The target is an XRE family transcriptional regulator from Sphingomonadaceae, and the starting design is an 89-residue minibinder that rests a strand and a helix against it. All structures and binding outcomes here are computed, and none has been measured.

Target sequence: MKTIYAACLSRLGLSQSEAASRHGVRIDTVKSWSAGRNPVPQGAWDDLRAYEAQIVDRSEGIREAWESNGEIREIVATWQDARGLMALADFVLNAPVRPG

Starting design: SLREVTEEDLREFFDELARAAARLGVDLTYEILPPEPGSPNIRFRVTMTAGGEEIIVKLELPPIIEEDMYEGFKKRFEYLLNVFAKRHQ

Structure prediction before any mutation:
């Protein structure tokens, strides 16, 4: 079983490089946390909670657009920001099925 | 470590993803878009259609990227496909 930190990265769709960038730390630090070699500081947990909140916020925005227009037409995502695709996936997973 | 990502690499990935999508009842298509002026990034649009629903994602990638970021990008698309397919089963 991977550490809880590693599991959280996986759930959020973050690679170790992306996590290091978001935390402002070296990738070796993220590797150490993921392997359980060093304790994860509270600030790093706070970073992950904030990142998750941003995904949920974007997912709600997608849902509002869908409710207004009857379909999702297009989202724009960049390689530097995984939140767009994860927000779309969250919306798809949770959106009610519309009767035909 | 860094790797190059070409239009051919993306075509290979999305062609294979489209075949997997078809097995799941999803029509997946893609289009390589013209580059933005002054940007080396590869731009593309991906469309997934099933059960009368359609999602469209417009993305760009730099031609040189960290290997784990490219692998992460691919995994996120696979995840999105699987969630979309499950919604329509």
């Amino acid at each position: 079983m991977k550490t809880i930190y590693a599991a959280c990265l996986s759930r959020l769709g973050l690679s170790q490089s992306e996590a290091a960038s978001r935390h402002g730390v070296r990738i070796d630090t993220v590797k150490s946390w993921s392997a359980g070699r060093n304790p994860v500081p509270q600030g790093a947990w706070d970073d992950l909670r904030a990142y998750e909140a941003q995904i949920v916020d974007r997912s709600e925005g997608i849902r509002e657009a869908w409710e207004s227009n009857g379909e999702i037409r297009e989202i724009v995502a960049t390689w530097q920001d995984a939140r767009g695709l994860m927000a779309l996936a969250d919306f798809v997973l949770n959106a009610p099925v519309r009767p035909g | 470590s860094l790797r190059e990502v070409t239009e051919e690499d993306l075509r290979e990935f999305f062609d294979e993803l489209a075949r997997a999508a078809a097995r799941l009842g999803v029509d997946l298509t893609y289009e390589i878009l013209p580059p933005e002026p002054g940007s080396p990034n590869i731009r593309f649009r991906v469309t997934m259609t099933a059960g009368g629903e359609e999602i469209i994602v417009k993305l760009e990638l730099p031609p040189i990227i960290e290997e784990d970021m490219y692998e992460g990008f691919k995994k996120r698309f696979e995840y999105l496909l699987n969630v979309f397919a499950k919604r329509h089963q």

The binder's fourth strand runs alongside a target loop, where binder Lys58 makes backbone hydrogen bonds with Ile75 and Ala77 and a salt bridge with Glu74. Binder Leu61, Pro62 and Ile65 gather around target Trp79. The binder's second helix begins near the target's polar Ser15, Ser17 and Glu18, then crosses a hydrophobic helical surface running from Leu85 to Leu93.

Each step makes one change to the parent sequence, meaning the best design so far.

If the parent sequence acquires I56Q, which way does predicted binding move?

Result: Probably nowhere, so the parent stays. On the binder's strand, Ile56 rests against target Glu74. Glutamine keeps that contact, reaches Arg73 and makes backbone hydrogen bonds with Arg73 and Ile75. Meanwhile, binder Ile55 loses target Ile72 and Leu88, which may cancel the gain.

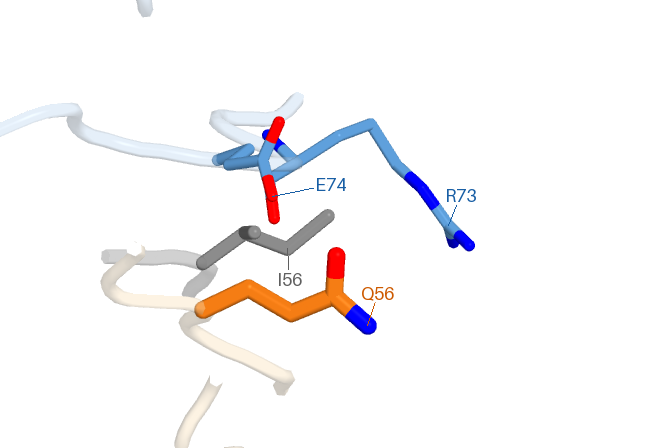
I56Q beside Arg73 and Glu74, with the old side chain gray, the new one orange and target residues blue. Only one of the repeated predictions is pictured each time, with dashes for its possible hydrogen bonds; the text follows the consensus of the predictions, so the two can differ.

How does R87S rate as a change to binding?

Result: Harmful, by prediction, and it is dropped. From the binder's helix, Arg87 hydrogen bonds to the backbone of target Val92, Ala95 and Pro96. Serine only grazes Val92 and is probably too short to reach the same backbone groups.

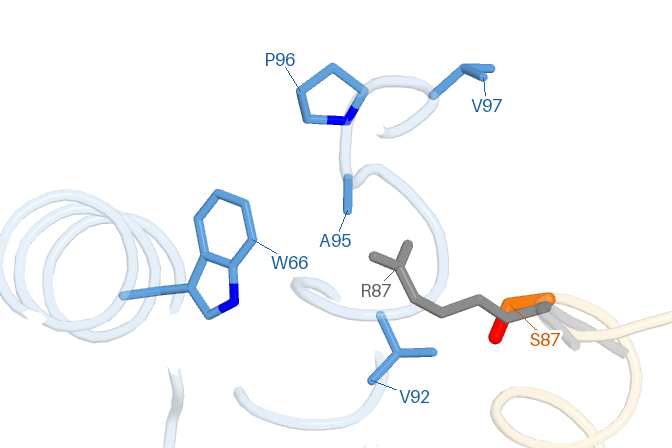
R87S with target Val92, Ala95 and Pro96.

Is E54K positive, negative or null for affinity?

Result: The prediction is positive, and E54K joins the parent sequence. Binder Glu54 sits near target Glu71, which has the same charge. Lysine removes that repulsion, lies against Glu74 and pairs its backbone with Arg73 and Ile75. Binder Ile55 and Ile56 also gain loop contacts, although Leu61 and Pro62 leave target Trp79. A positive charge plausibly suits this acidic stretch.

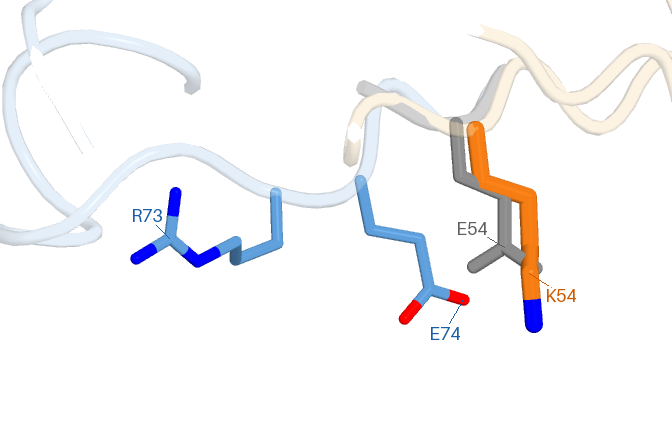
E54K beside target Arg73 and Glu74.

Compared with the parent sequence, does the L59G version have better predicted binding?

Result: No, it declines, and leucine stays. Binder Leu59 touches target Trp79 and Leu85, whereas glycine hardly reaches Ala77, and binder Lys54 loses its hold on the loop. Glycine may cost both side-chain contact and strand stiffness.

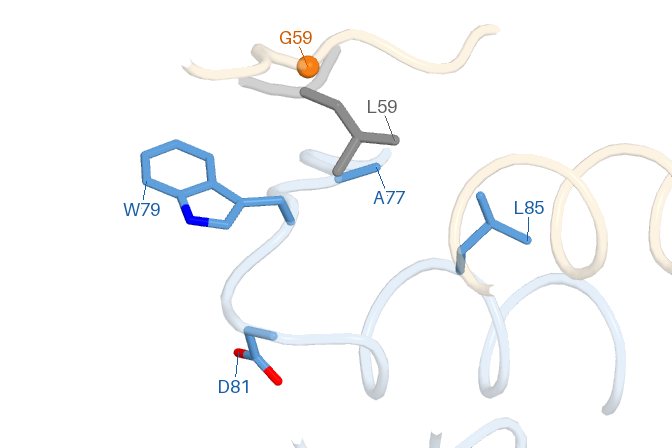
L59G with target Ala77, Trp79 and Leu85.

Suppose the parent takes on F77L: where does binding go?

Result: It is expected to stay flat, and the change is left out. Either side chain at this binder helix position meets target Leu85, so the aromatic ring seems dispensable. Contacts shift on the binder's strands as well, with Lys54 releasing the loop and Arg45 forming a salt bridge to target Glu74.

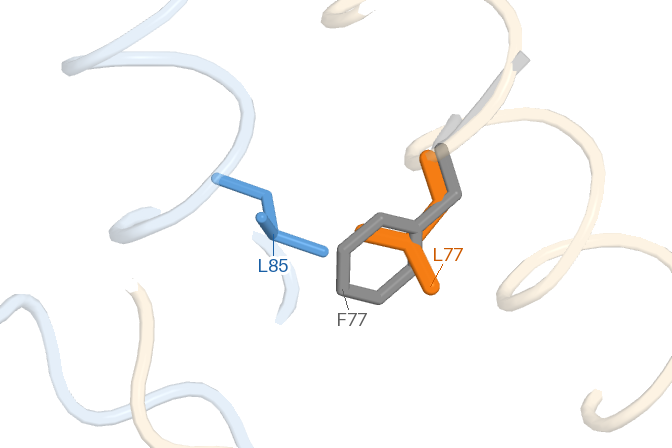
F77L next to target Leu85.

Would you rate R87G as beneficial, harmful or neutral?

Result: Very harmful to predicted binding, so arginine stays. Glycine has no side chain to replace binder Arg87's hydrogen bonds or its contacts with target Val92 and Val97, and it may also weaken the helix. No reliable arrangement of the complex emerges, so the new contacts cannot be described.

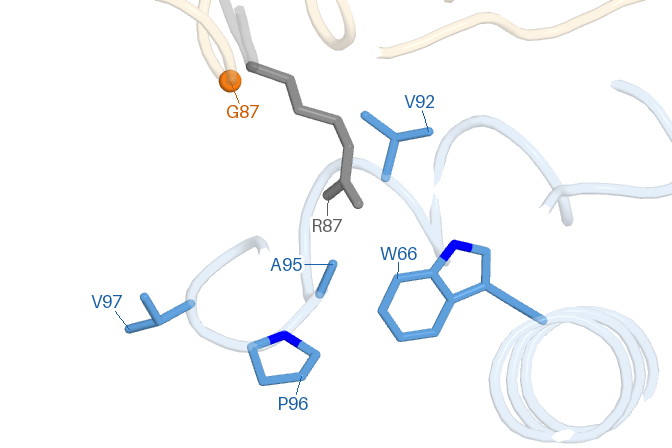
R87G with target Val92, Ala95, Pro96 and Val97.

For affinity, does K54I count as positive, negative or null?

Result: Negative, as computed, and lysine remains. Isoleucine only brushes target Ile72 and Arg73, without the backbone pairing of binder Lys54, and binder Ile56 loses its hydrogen bond to target Ala77. Since lysine outperforms both glutamate and isoleucine, its advantage probably goes beyond removing a negative charge.

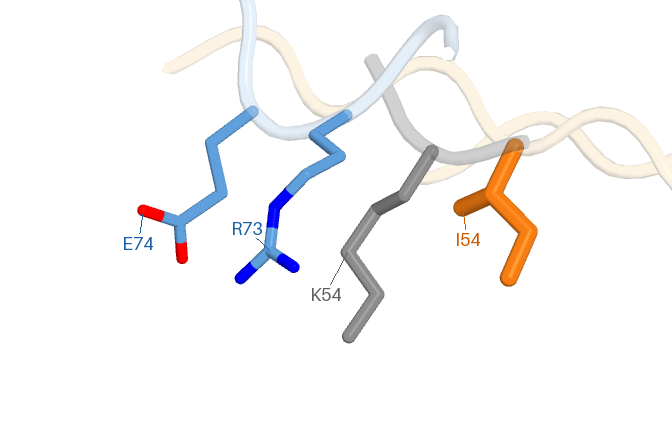
K54I beside target Arg73 and Glu74.

Does the I55A version improve on the parent's binding?

Result: No, predicted binding falls, and the change is discarded. Binder Ile55 reaches from the strand to target Ile75 and Leu88, spanning the loop and the helix. Alanine makes no consistent contact, which suggests that this hydrophobic spot needs a larger side chain.

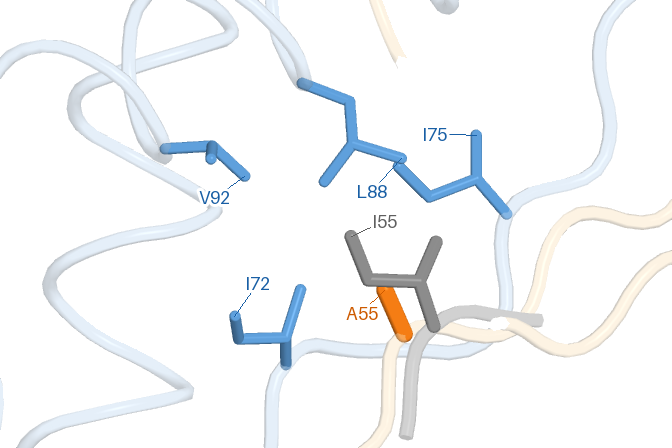
I55A among target Ile72, Ile75, Leu88 and Val92.

With M69E added to the parent, in which direction does binding move?

Result: Downward, the prediction says, so methionine stays. Binder Met69, early in the helix, lies against target Glu18. Glutamate keeps that contact and adds Trp79, but it puts one negative charge beside another. That repulsion may explain the decline, along with binder Lys54 losing its loop contacts.

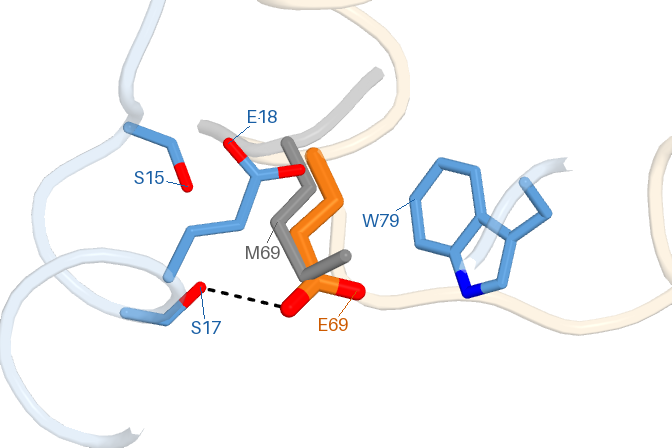
M69E with target Ser17, Glu18 and Trp79.

What kind of change is L59E for binding?

Result: A beneficial one, by prediction, and it joins E54K in the parent. This binder strand position trades target Trp79 and Leu85 for Ala77 and Thr78. On the binder's helix, Leu80 picks up target Leu85 and Arg76 settles against Gly13. Glutamate may suit the loop's polar edge while supplying the side-chain contact that glycine lacks.

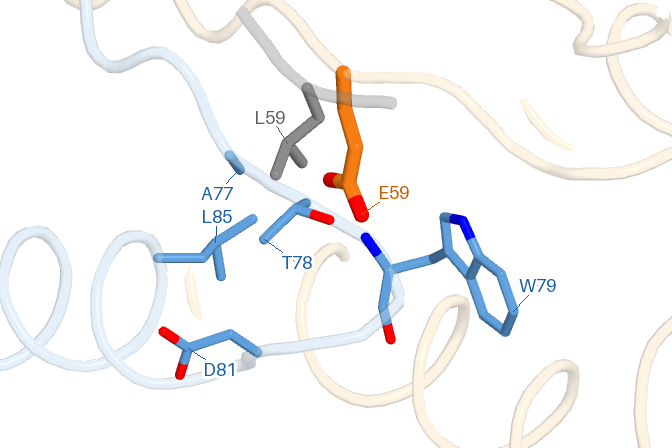
L59E with target Ala77, Thr78, Trp79 and Leu85.

Should D68G be rated positive, negative or null for affinity?

Result: Null is the prediction, and the parent is unchanged. Near the start of the binder's helix, Asp68 touches target Ser15 and hydrogen bonds with Ser17 and the backbone of Gln16. Glycine keeps only faint contact. These bonds seem to add little, perhaps because water can satisfy the same groups.

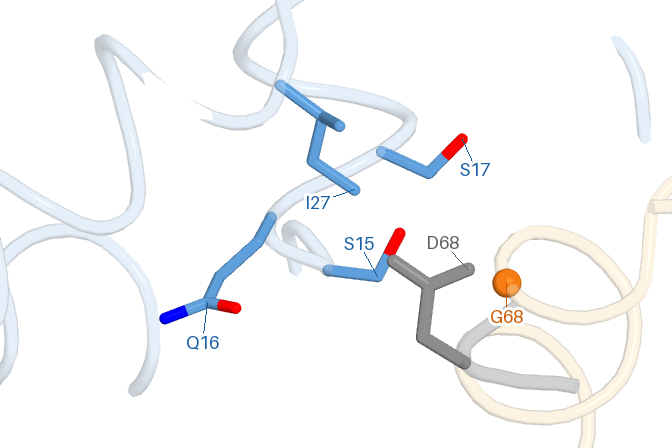
D68G near target Ser15, Gln16 and Ser17.

Set against the parent, is the V83F version expected to bind better?

Result: No, far worse, and valine stays. On the binder's helix, Val83 fits against target Ala89 and Val92. Phenylalanine meets Ala89 and Leu93 instead, while binder Ile55, Tyr79 and Leu80 each lose a contact with the target helix. The ring probably crowds a close fit and displaces its neighbours.

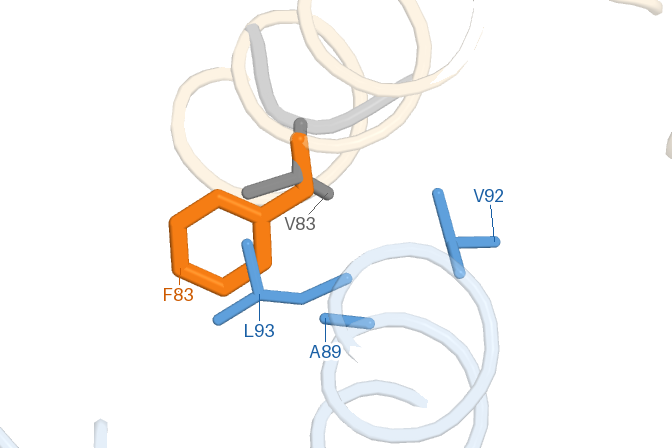
V83F with target Ala89, Val92 and Leu93.

If the present parent, carrying E54K/L59E, acquires R87S, which way does binding move?

Result: Downward in the prediction, so it is dropped again. Serine gives up binder Arg87's hydrogen bonds to the target backbone and scarcely reaches Val92. New salt bridges, from binder Glu53 to target Arg98 and from binder Lys58 to target Glu74, apparently fail to compensate.

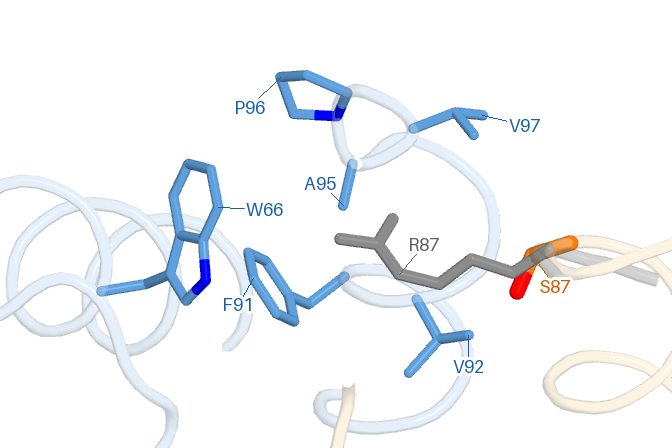
R87S with target Phe91, Val92, Ala95, Pro96 and Val97.

How would you rate E53A for binding?

Result: Strongly harmful, as modelled, and it is rejected. On the binder's strand, Glu53 only skims target Trp66 and Ile72, and alanine has no lasting contact. Elsewhere, binder Arg87 loses target Pro96 and Val97, and binder Val83 loses Ala89. The position's own contacts do not explain so large a drop.

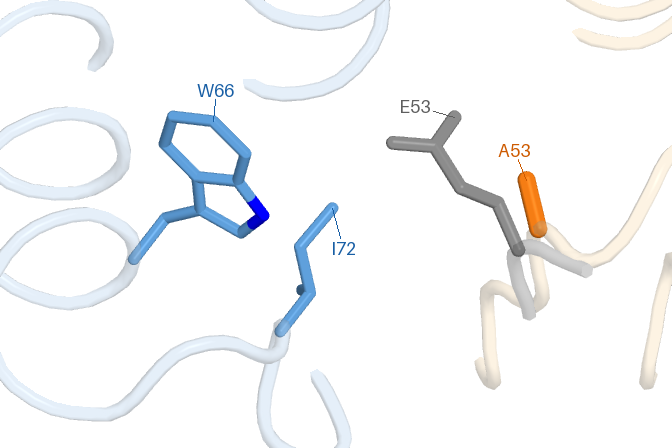
E53A near target Trp66 and Ile72.

Is the effect of Y79A on affinity positive, negative or null?

Result: Predicted to be strongly negative, so tyrosine stays. Binder Tyr79 covers target Met86 and Ala89 where the helices meet. Alanine holds neither, and binder Leu80 also slips from target Leu85. The broad ring likely buries hydrophobic surface that a methyl group leaves open.

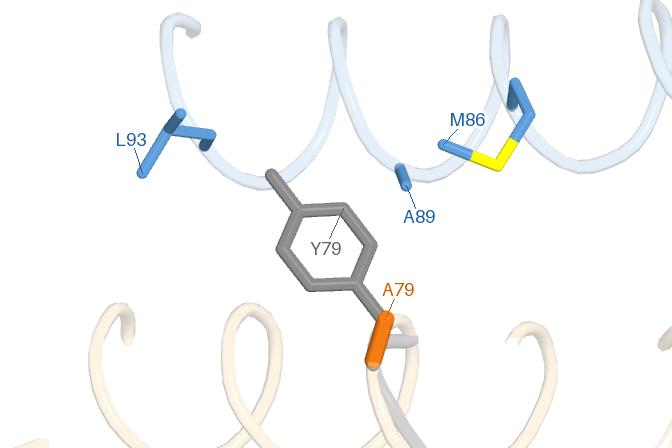
Y79A with target Met86, Ala89 and Leu93.

Does adding I56Q to the E54K/L59E parent improve binding?

Result: Yes, predicted binding improves, and the change is carried forward. Like isoleucine, binder Gln56 touches target Glu74 and pairs its backbone with Ile75. The gains lie nearby, where binder Glu53 meets target Ile72, Ile55 meets Val92 and Lys58 meets Glu74. Glutamine may let the strand settle more closely. The same change is neutral in the starting design, so its value appears to depend on the residues around it.

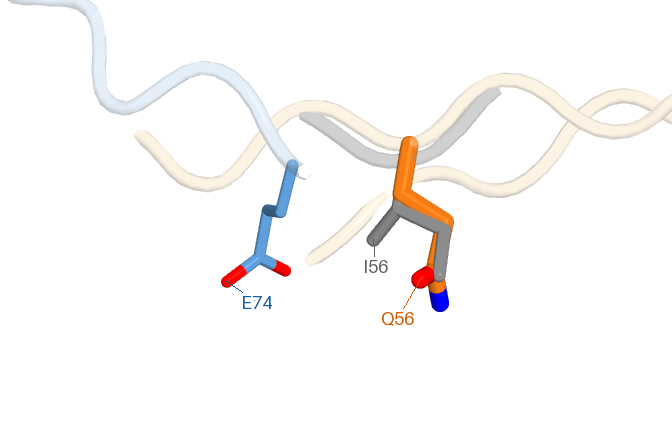
I56Q beside target Glu74.

Should the parent acquire E60Y, where does binding head?

Result: It is computed to stay about level, and the change is not kept. Binder Glu60 leans on target Trp79. Tyrosine instead touches Val76 and makes a backbone hydrogen bond with Ala77, while binder Asn41 reaches Trp79. The exchange looks roughly even.

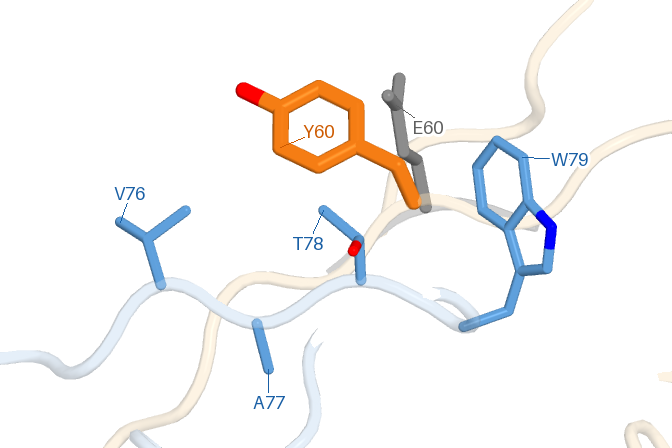
E60Y along target Val76, Ala77, Thr78 and Trp79.

As a change to binding, is L80F beneficial, harmful or neutral?

Result: Very harmful, according to the prediction, and leucine remains. On the binder's helix, Leu80 nestles among target Leu85, Leu88 and Ala89. Phenylalanine keeps these and adds Val92, but binder Ile55 loses Val92 and binder Glu60 loses target Trp79. The larger ring may wedge the surfaces apart even as it touches more of the target.

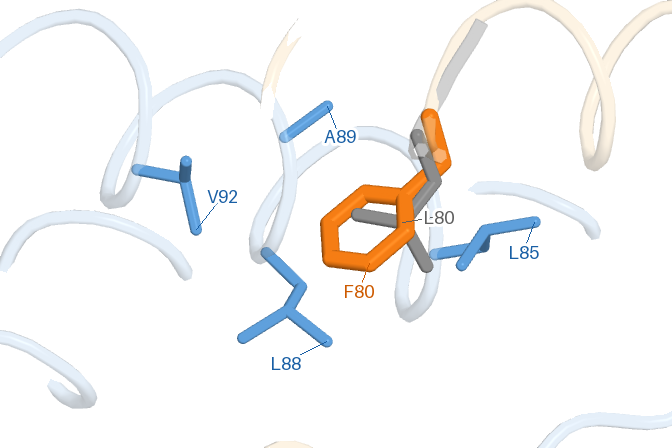
L80F among target Leu85, Leu88, Ala89 and Val92.

The best design overall carries E54K/I56Q/L59E, all on the fourth strand. It is predicted to bind far better than the starting design, and its interface is modelled with confidence.

Final sequence: SLREVTEEDLREFFDELARAAARLGVDLTYEILPPEPGSPNIRFRVTMTAGGEKIQVKEELPPIIEEDMYEGFKKRFEYLLNVFAKRHQ

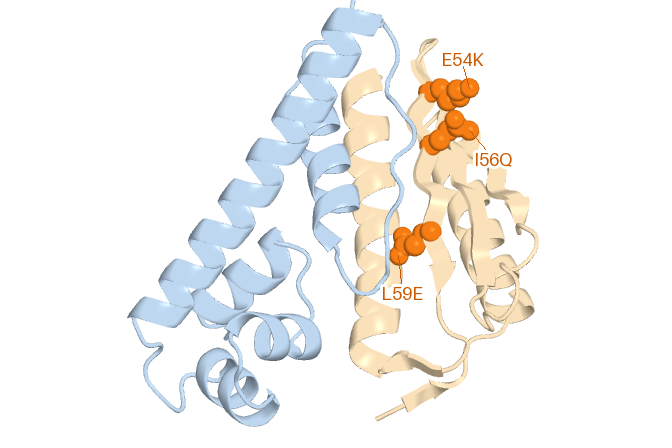
The final complex, with the target pale blue, the binder pale orange and the E54K/I56Q/L59E side chains as orange spheres.

Against this target, the predictions favor a binder strand that pairs with the loop backbone at Ile75 and Ala77, as binder Gln56 and Lys58 do. Along that strand they favor lysine at 54, although it has no direct contact in the final complex, a sizeable hydrophobic residue at 55, and glutamine at 56 alongside Lys54 and Glu59. Glu59 ends up hydrogen bonded to the backbone of target Trp79. Binder Glu53 is also worth keeping, for reasons that remain unclear.

On the binder's helix, the predictions favor a close fit to the target's hydrophobic surface: a broad side chain like tyrosine at 79, leucine at 80, compact valine at 83, and arginine at 87 to reach the backbone where the target helix ends. Binder positions 60, 68 and 77 tolerate the changes tried. The choices to avoid are phenylalanine at 80 or 83, very small residues at 53, 55, 59, 79 or 87, and negative charge at 54 or 69, close to the target's own glutamates.